Engineer: The target is undecaprenyl-phosphate 4-deoxy-4-formamido-L-arabinose transferase from Pseudomonadota, and the binder is a nanobody. Both are numbered sequentially along the chains shown.
Target sequence: MVPFLSVVLPAKNEQGNIGLLIREIYASLSSEYRFEIVLTDDGSDDNTAQVAIDTAKEIGCQLQVVYHARSCGQSTAVLSAVRQAKGEWIITSDADGQNDPSDYPRLIHQAAQLNSEHFCVAGYRKKRLDTAWVRFQSRVANNIRQKLLNDGVPDSGCGLKLFPKNTFLMLPYFDHMHRFLPALIKRIDGEIVVCQVNHRDRNAGVSNYNAWNRAWVGIVDIMGVIWLNKRAKHPVIAKTFSNQD
Starting binder: QVQLVESGGGSVQAGGSLRLSCAASGSTSSIKAMAWFRQAPGKGREGVAVISIRYPYSDAVKGRFTISQDNAKNTLYLQMNSLKPEDTAMYYCAASVRFINLDRVFEEENYAYWGQGTQVTVSS

Predicted structure:
């Protein structure tokens, strides 16, 4: 049926950023789109979830919050939120304000042009605000990843993506899998499209999830994805039978 | 391939309310927009309400009809309130698998799939 949007935000200790981010998401989407926000509070020590709840109540935004008893990492936080999402289409975004919600309509328009059941519109950051050293490390890691995985994206580190809920739920879960979404979706014959997006500085504080922005990609994780790709089978269903009415 | 079946039509007195349903089956995950159209006797088919990934829009009966959907049941609804005799028509459910610009959402050429229609009759 006609897709509903769920904006998924994995967050840990983002009380200084989450309120402004929710307001920006609302400002970018509320006039033209039906959406909800699904926040995973991944074991925060601060008031991240309460700030989000208060902000959503103030502006009249639909919000769900999933609380992890302890931090399980960004991939698990995304999975928990996607499982609770009511939307058929998922926008993942970092909770620290570095992704710009004004880019969401472009992702939606790109997705609307696709006829594939499985797809990913992957954000790609042309102008980065990182230091020159971080940019070099990222370029090396992205080049190695693209050669090994053939995933068709120039920037696997960008957290801003749009994909169907059912597409995500078909993917094998493993820690850090959110970094490999284009490769995993391509593994199930999904269509991958890139969309240029903005990258901006944090609004406040130090990111607990962004501490994982090392230039190194875990070699074990890459080998695991290569192994998964080699073991994929792509059946074409000829017919089905059921004895149920 | 998408199949659409309307239901919930019938007769109602002016000022009354009625809710139409449209059950969708087949490749429903490919649907980008759904709409209700109506055709009064001796008139052309006109758009009534559209739901897309963008905000629902109702042009011909502003404020009286509300379009909604239940994706768990693959069902589109049209809630019709404050019905008038001029609302008497055959009501059709339509679906598009393409993105439709907002200024063209009531052009029936954009909708590839149609139901058989359900009759709504509003008496004085």
């Amino acid at each position: 049926m006609v897709p509903f949007l769920s904006v998924v935000l994995p967050a840990k200790n983002e009380q200084g950023n989450i309120g402004l981010l929710i307001r920006e998401i609302y400002a970018s989407l509320s006039s033209e789109y039906r959406f909800e926000i699904v926040l995973t509070d991944d074991g925060s020590d601060d008031n991240t979830a309460q700030v989000a709840i208060d902000t959503a109540k103030e502006i009249g935004c639909q919000l769900q919050v999933v609380y992890h008893a302890r931090s399980c990492g960004q991939s698990t936080a995304v999975l928990s939120a996607v499982r609770q999402a009511k939307g058929e289409w998922i926008i993942t975004s970092d909770a620290d304000g570095q992704n710009d919600p004004s880019d969401y309509p472009r992702l939606i328009h790109q997705a609307a042009q696709l006829n594939s059941e499985h797809f990913c519109v992957a954000g790609y950051r042309k102008k980065r605000l990182d230091t020159a050293w971080v940019r070099f490390q990222s370029r090396v890691a992205n080049n190695i990843r693209q050669k090994l995985l053939n995933d068709g994206v120039p920037d696997s580190g960008c957290g801003l993506k749009l994909f169907p809920k059912n597409t995500f739920l078909m993917l094998p879960y493993f820690d850090h899998m959110h970094r490999f979404l284009p490769a995993l979706i391509k593994r199930i014959d999904g269509e991958i499209v890139v969309c240029q997006v903005n990258h901006r500085d944090r609004n406040a504080g130090v990111s607990n999830y962004n501490a994982w922005n090392r230039a190194w990609v875990g070699i074990v994780d890459i080998m695991g994805v290569i192994w998964l790709n080699k073991r994929a089978k792509h059946p074409v269903i000829a017919k089905t039978f059921s004895n149920q009415d | 391939q998408v199949q659409l079946v309307e239901s919930g039509g019938g007769s109602v007195q002016a000022g009354g309310s009625l809710r139409l349903s449209c059950a969708a089956s087949g490749s429903t995950s490919s649907i980008k927009a759904m709409a209700w159209f109506r055709q009064a006797p001796g008139k052309g088919r006109e758009g009534v309400a559209v739901i897309s990934i963008r905000y629902p829009y109702s042009d011909a009966v502003k404020g009286r009809f509300t379009i909604s959907q239940d994706n768990a049941k693959n069902t589109l609804y049209l809630q019709m309130n404050s019905l008038k005799p001029e609302d008497t028509a055959m009501y059709y459910c339509a679906a598009s698998v393409r993105f439709i610009n907002l200024d063209r959402v009531f052009e029936e050429e954009n909708y590839a799939y149609w139901g058989q229609g359900t009759q709504v009759t509003v008496s004085s």
Where does the binder sit?

Analyst: On a patch made of the target's first five residues, the E32-Y33-R34 loop, E88 and W89, and a helix from I108 to Q113. In CDR1, binder K32 packs on W89 and A112. In CDR2, I53 packs on L5, W89 and I108, while R54 forms a salt bridge with E32. In CDR3, F99 packs on H109 and A112. Structures and rankings alike are computed; no experiment stands behind them.

Engineer: The first mutant is P56A/N101G/L102F, one change in CDR2 and two in CDR3. Any predicted binding penalty?

Analyst: None; it's a predicted bonus, and this mutant becomes the reference. L102 had no steady target contact, whereas F102 packs on Y33, I108, H109 and A112. A56 loses P56's faint touch on R34, and G101 only grazes A112. K32 swaps W89 and A112 for a salt bridge with E88. A large aromatic plausibly suits the helix, but three changes came together, so none earns the credit yet.

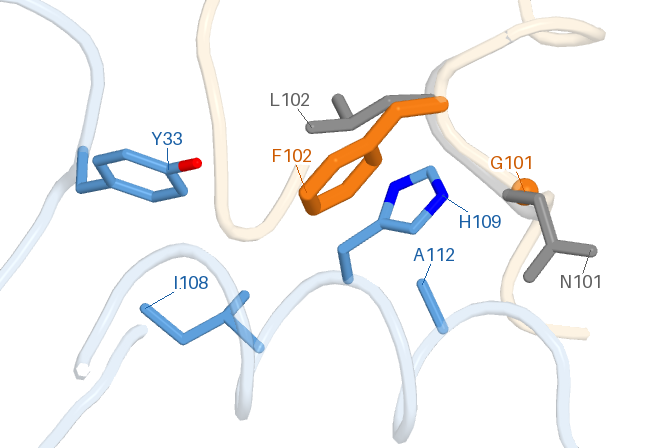
P56A/N101G/L102F, showing L102F and N101G near target Y33, I108, H109 and A112; old side chains are gray, new ones orange and target residues blue. In every panel, a dashed line is a polar contact in that particular model; the text follows the consensus of the predictions, so the two can differ.

Engineer: Next, R54L/S58A/R104G: two CDR2 changes and one in CDR3. Is it likely to gain or lose affinity?

Analyst: Likely to lose affinity, and by a large margin; the reference stays. R54 packs on E32 and Y33 and pairs with E32's charge. L54 keeps only Y33. Leucine can't form a salt bridge, which may contribute, but S58 and R104 also changed. Neither touches the target before or after, so the contacts can't divide the blame.

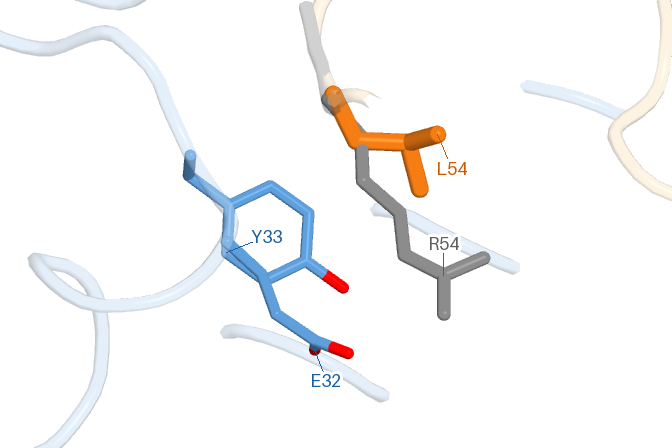
R54L beside target E32 and Y33.

Engineer: Now F102L alone, in CDR3. Does it raise predicted binding?

Analyst: It doesn't; it lowers it greatly in the predictions, and F102 stays. The phenylalanine packs on Y33, I108, H109 and A112, while L102 keeps only Y33. K32 and F99 also stop packing on E88. Leucine is smaller and has no aromatic ring, so it probably fills this spot less well.

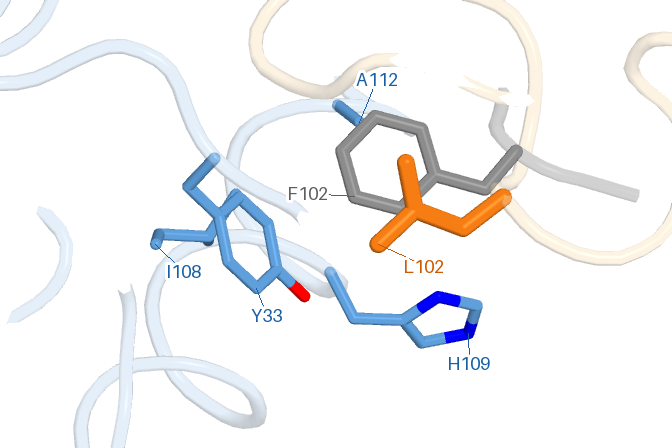
F102L near target Y33, I108, H109 and A112.

Engineer: R54Y, a single change in CDR2. Does this mutant bind more tightly or more loosely than the reference?

Analyst: More tightly, by prediction, so Y54 is carried forward. That comes despite a lost salt bridge: R54 engages E32 and Y33, Y54 only Y33, and F102 gives up A112. The contact list alone wouldn't suggest a gain. One inference is that an aromatic side chain suits Y33 better than a charged one does.

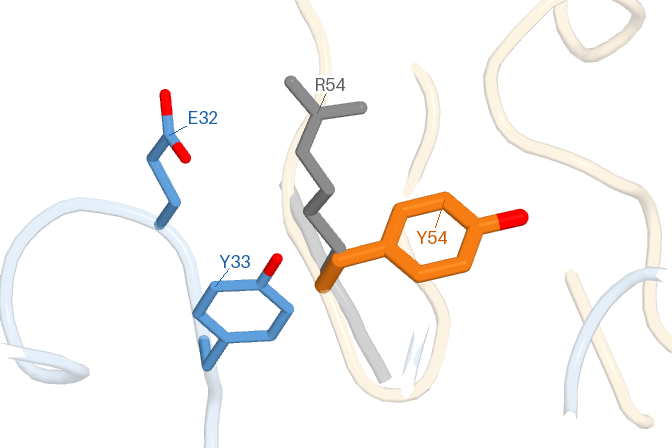
R54Y beside target E32 and Y33.

Engineer: G101N puts asparagine back in CDR3. How does binding come out?

Analyst: Impaired, in the predictions, though not drastically; G101 stays. Glycine lightly touches A112. N101 grazes H109, A112 and Q113, yet K32 loses its packing and salt bridge with E88. The bulkier side chain may disturb the surrounding fit. This isolates one piece of the first mutant: glycine is favored over asparagine here.

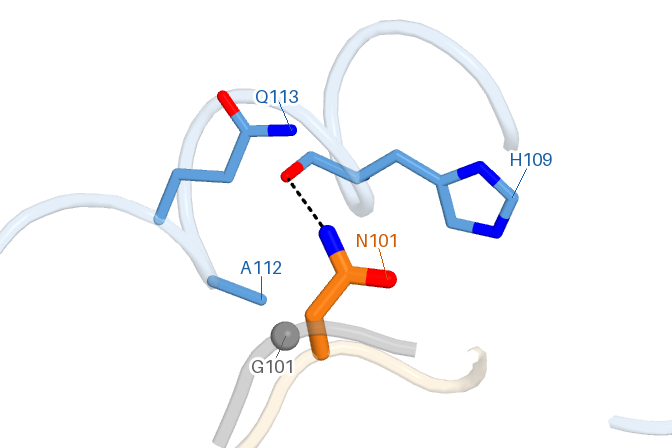
G101N near target H109, A112 and Q113.

Engineer: Y54A/G101H/F102L changes one CDR2 and two CDR3 positions. Any predicted penalty?

Analyst: Yes, a heavy predicted penalty, and the reference is kept. A54 still packs on Y33, but with a much smaller side chain. H101 packs on Q113, where G101 only brushed A112. L102 holds H109 and loses Y33. Reduced aromatic surface at 54 and 102 is a plausible cause, though the three effects can't be separated here.

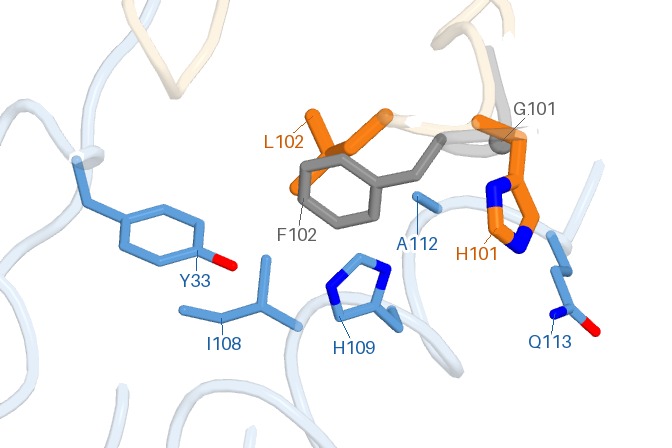
Y54A/G101H/F102L, showing G101H and F102L near target Y33, I108, H109, A112 and Q113.

Engineer: S52P, in CDR2. Is it likely to gain or lose affinity?

Analyst: Likely to lose affinity, with a large predicted drop, so S52 remains. The backbone of S52 hydrogen-bonds to R34. For the proline mutant, the model offers no placement reliable enough to read contacts from. Proline has a stiffer backbone with less hydrogen-bonding ability, which may be what this position can't accommodate.

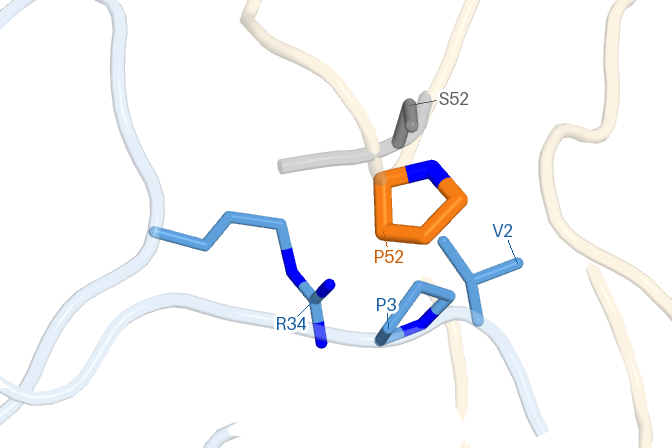
S52P, laid onto the earlier design's pose, near target V2, P3 and R34.

Engineer: Y54Q/E108P/N110S has one change in CDR2 and two in CDR3. Does it raise predicted binding?

Analyst: It doesn't; predicted binding falls far, and the reference is unchanged. Q54 still packs on Y33, as Y54 does, but without an aromatic ring. Residues 108 and 110 have no steady target contact in either version. The loss could come from Q54, from the proline, or from the combination; the contacts don't settle it.

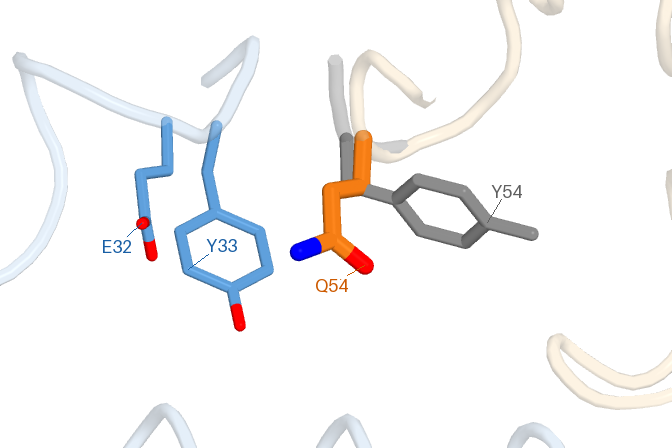
Y54Q/E108P/N110S, showing Y54Q beside target E32 and Y33.

Engineer: S52D/I53Y/Y54E changes three neighbors in CDR2. Tighter or looser than the reference?

Analyst: Much looser, by prediction; all three original residues stay. In the reference, S52's backbone bonds to R34, I53 packs on P3, F4 and W89 and pairs backbone to backbone with R34, and Y54 packs on Y33. The mutant has no trustworthy modelled pose, so its new contacts are unknown. Placing two acidic groups and a bulkier ring in this stretch may upset it, but no single change can be blamed.

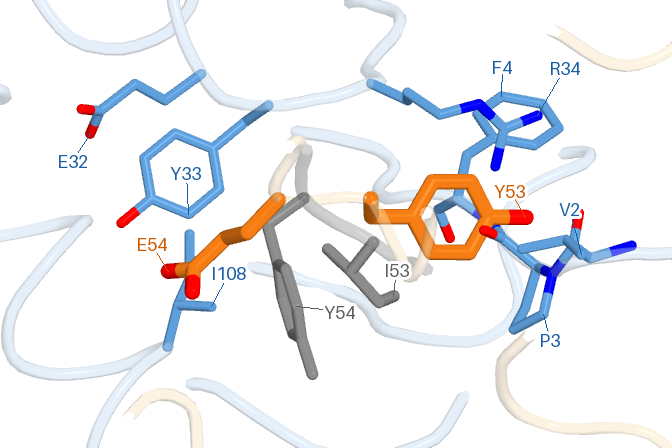
S52D/I53Y/Y54E, showing I53Y and Y54E laid onto the earlier design's pose, near target V2, P3, F4, E32, Y33, R34 and I108.

Engineer: K32V/I53R/R98S spans CDR1, CDR2 and CDR3. What is the binding outcome?

Analyst: Severely impaired binding, as predicted, and nothing is carried forward. K32 packs on E88 and bridges to its charge; valine can't do the latter. I53 sits against P3, F4 and W89, a greasy setting where arginine's charge is a plausible misfit. R98 merely grazes N115. The mutant isn't placed reliably, so the individual shares remain unknown.

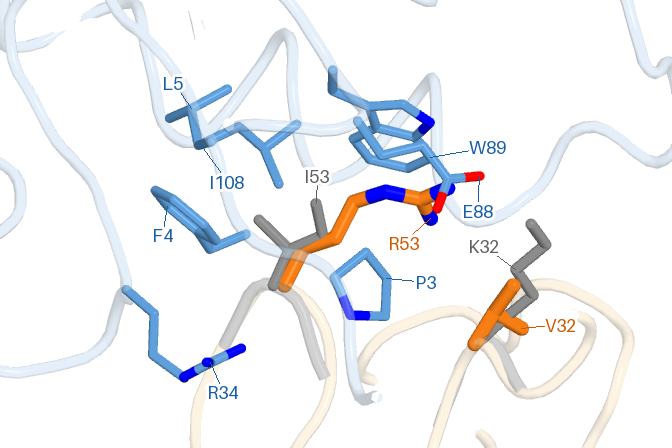
K32V/I53R/R98S, showing I53R and K32V laid onto the earlier design's pose, near target P3, F4, L5, R34, E88, W89 and I108.

Engineer: F102L again, this time with Y54 in the reference. Any predicted penalty?

Analyst: Yes, a large predicted one, so F102 stays. F102 packs on Y33 and H109; L102 has no steady contact with the target. The earlier inference still fits: leucine offers less surface and no ring.

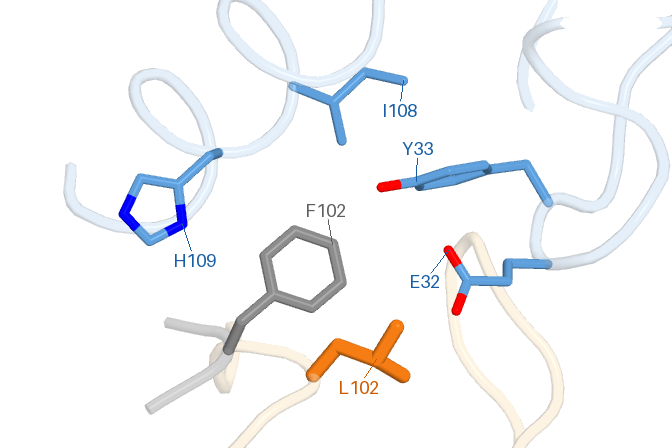
F102L in the Y54 background, near target E32, Y33, I108 and H109.

Engineer: K32R/Y55R/F99G makes one change in each CDR. Likely gain or loss?

Analyst: Likely a large loss of affinity; the reference holds. R32 leaves E88, packs on W89 and hydrogen-bonds to the backbones of A111 and L114. R55 keeps Y55's backbone pairing with E32 but brings a positive charge close to R34. G99 gives up F99's packing on P3, E88 and W89, gaining a backbone bond to N115. Like charges at 55 and the missing ring at 99 are both plausible causes, not separable ones.

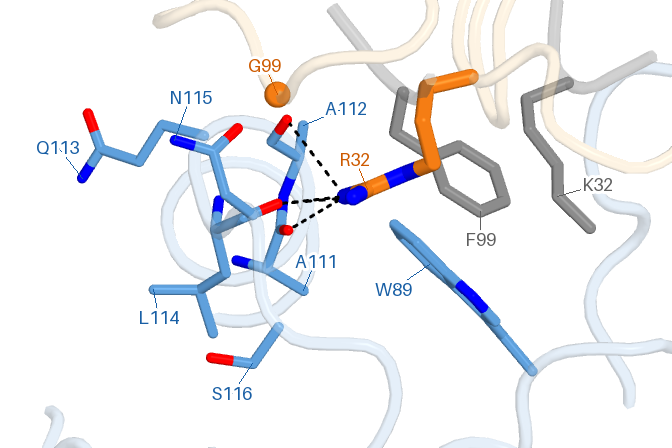
K32R/Y55R/F99G, showing K32R and F99G near target W89, A111, A112, Q113, L114, N115 and S116.

Engineer: I31L/Y55E/F99I also touches all three CDRs. Does it raise predicted binding?

Analyst: It doesn't; it lowers it sharply in the predictions, and the reference stands. L31 packs on M1 just as I31 does. E55 keeps the backbone pairing with E32 but loses Y55's packing on R34. I99 holds W89 and drops P3 and E88. The smaller side chain at 99 probably covers less of the target, though Y55E may matter too.

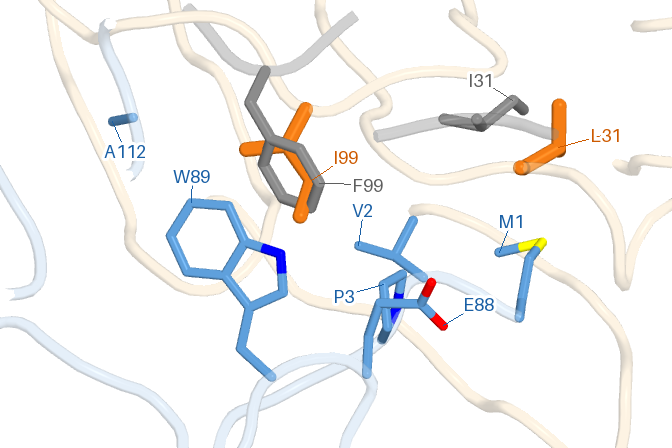
I31L/Y55E/F99I, showing F99I and I31L near target M1, V2, P3, E88, W89 and A112.

Engineer: N110S by itself, in CDR3. More tightly or more loosely than the reference?

Analyst: More tightly, by prediction, and S110 joins the reference. Neither N110 nor S110 touches the target. F102 regains packing on A112, but the contacts don't show how residue 110 would cause that. It also means N110S alone doesn't account for the loss in Y54Q/E108P/N110S.

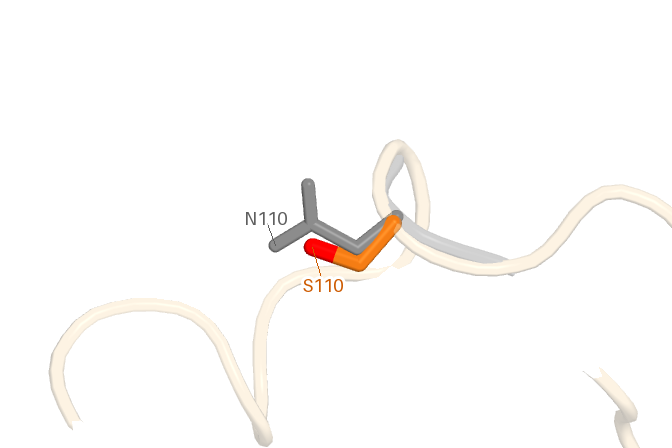
N110S, with no target residue close enough to be drawn.

Engineer: Y54R restores the original arginine in CDR2. What is the outcome?

Analyst: Strongly impaired binding, according to the predictions; Y54 is retained. R54 regains E32 and its salt bridge while still packing on Y33. I53 adds L5 and F102 adds Y33, but Y55 stops packing on E32. More contacts, then, yet a worse ranking. As with R54Y, the aromatic ring seems worth more here than the charge pair.

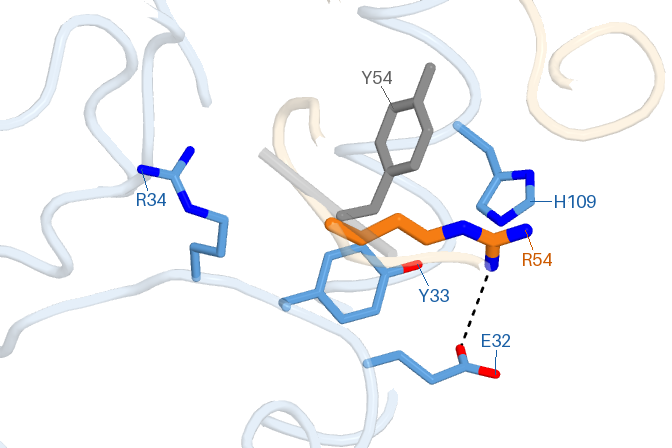
Y54R near target E32, Y33, R34 and H109.

Engineer: F102L once more, now with S110 in the reference. Any predicted penalty?

Analyst: Yes, again a large predicted penalty, and F102 remains. F102 packs on I108, H109 and A112, while L102 only grazes Y33 and H109. K32 and F99 also lose E88, and Y55 loses E32. The smaller, non-aromatic side chain remains the simplest inference.

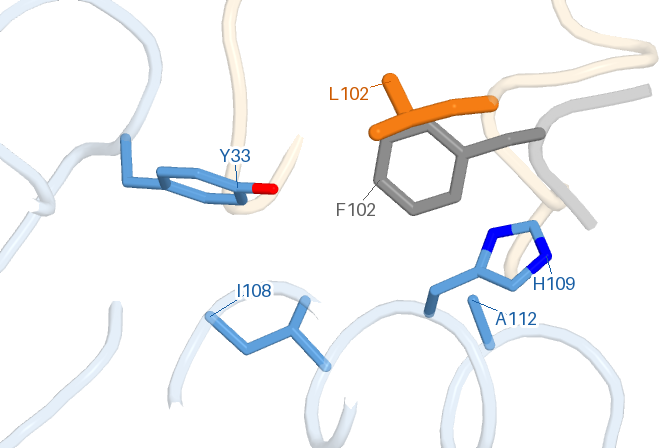
F102L in the S110 background, near target Y33, I108, H109 and A112.

Engineer: I53M, in CDR2. Likely to gain or lose affinity?

Analyst: Likely to lose a great deal of affinity, so I53 stays. M53 keeps the packing on P3, F4 and W89 and the backbone pairing with R34, and even adds L5. Elsewhere, Y55 loses E32 and F102 loses A112. Methionine is longer and more flexible, which may unsettle its neighbors, but the contacts only partly explain so large a drop.

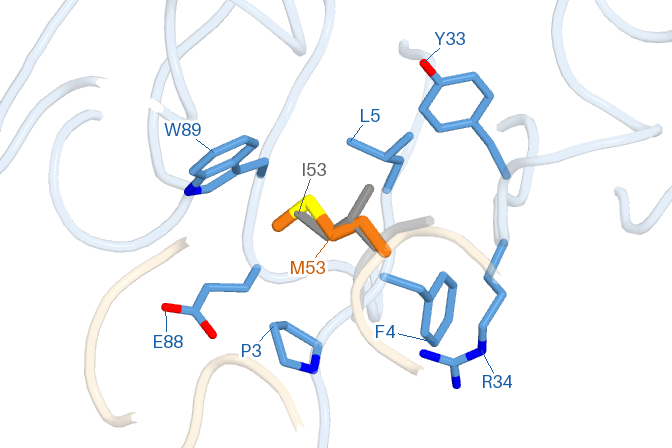
I53M near target P3, F4, L5, Y33, R34, E88 and W89.

Engineer: Which design ends up on top?

Analyst: The N110S mutant, which carries P56A/N101G/L102F/R54Y/N110S and ranks far better than the start in the predictions.
Final binder: QVQLVESGGGSVQAGGSLRLSCAASGSTSSIKAMAWFRQAPGKGREGVAVISIYYAYSDAVKGRFTISQDNAKNTLYLQMNSLKPEDTAMYYCAASVRFIGFDRVFEEESYAYWGQGTQVTVSS

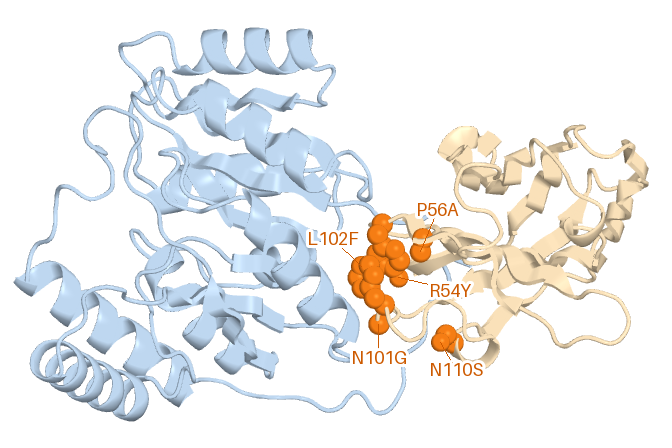
The whole final complex, target pale blue and binder pale orange, with the side chains that differ from the start as orange spheres.

Engineer: So what does this target want from a binder?

Analyst: The predictions favor a large aromatic at 102 against the I108-A112 helix; leucine fails there in three separate backgrounds. At 54 they favor tyrosine facing Y33, with arginine worse even though it bridges to E32. At 53, isoleucine suits the P3-F4-W89 pocket, and even methionine costs a lot. Position 101 favors glycine over asparagine, and 52 should not become proline.

Other lessons are softer, because the changes came in groups. Keeping lysine at 32 near E88, tyrosine at 55 near E32 and R34, and phenylalanine at 99 against P3, E88 and W89 looks prudent, as does avoiding added positive charge near R34. Serine at 110 helps for reasons the contacts don't reveal, and P56A was never tested alone. Above all, a longer contact list is no guarantee: Y54R and I53M both gain contacts with the target and still rank far worse.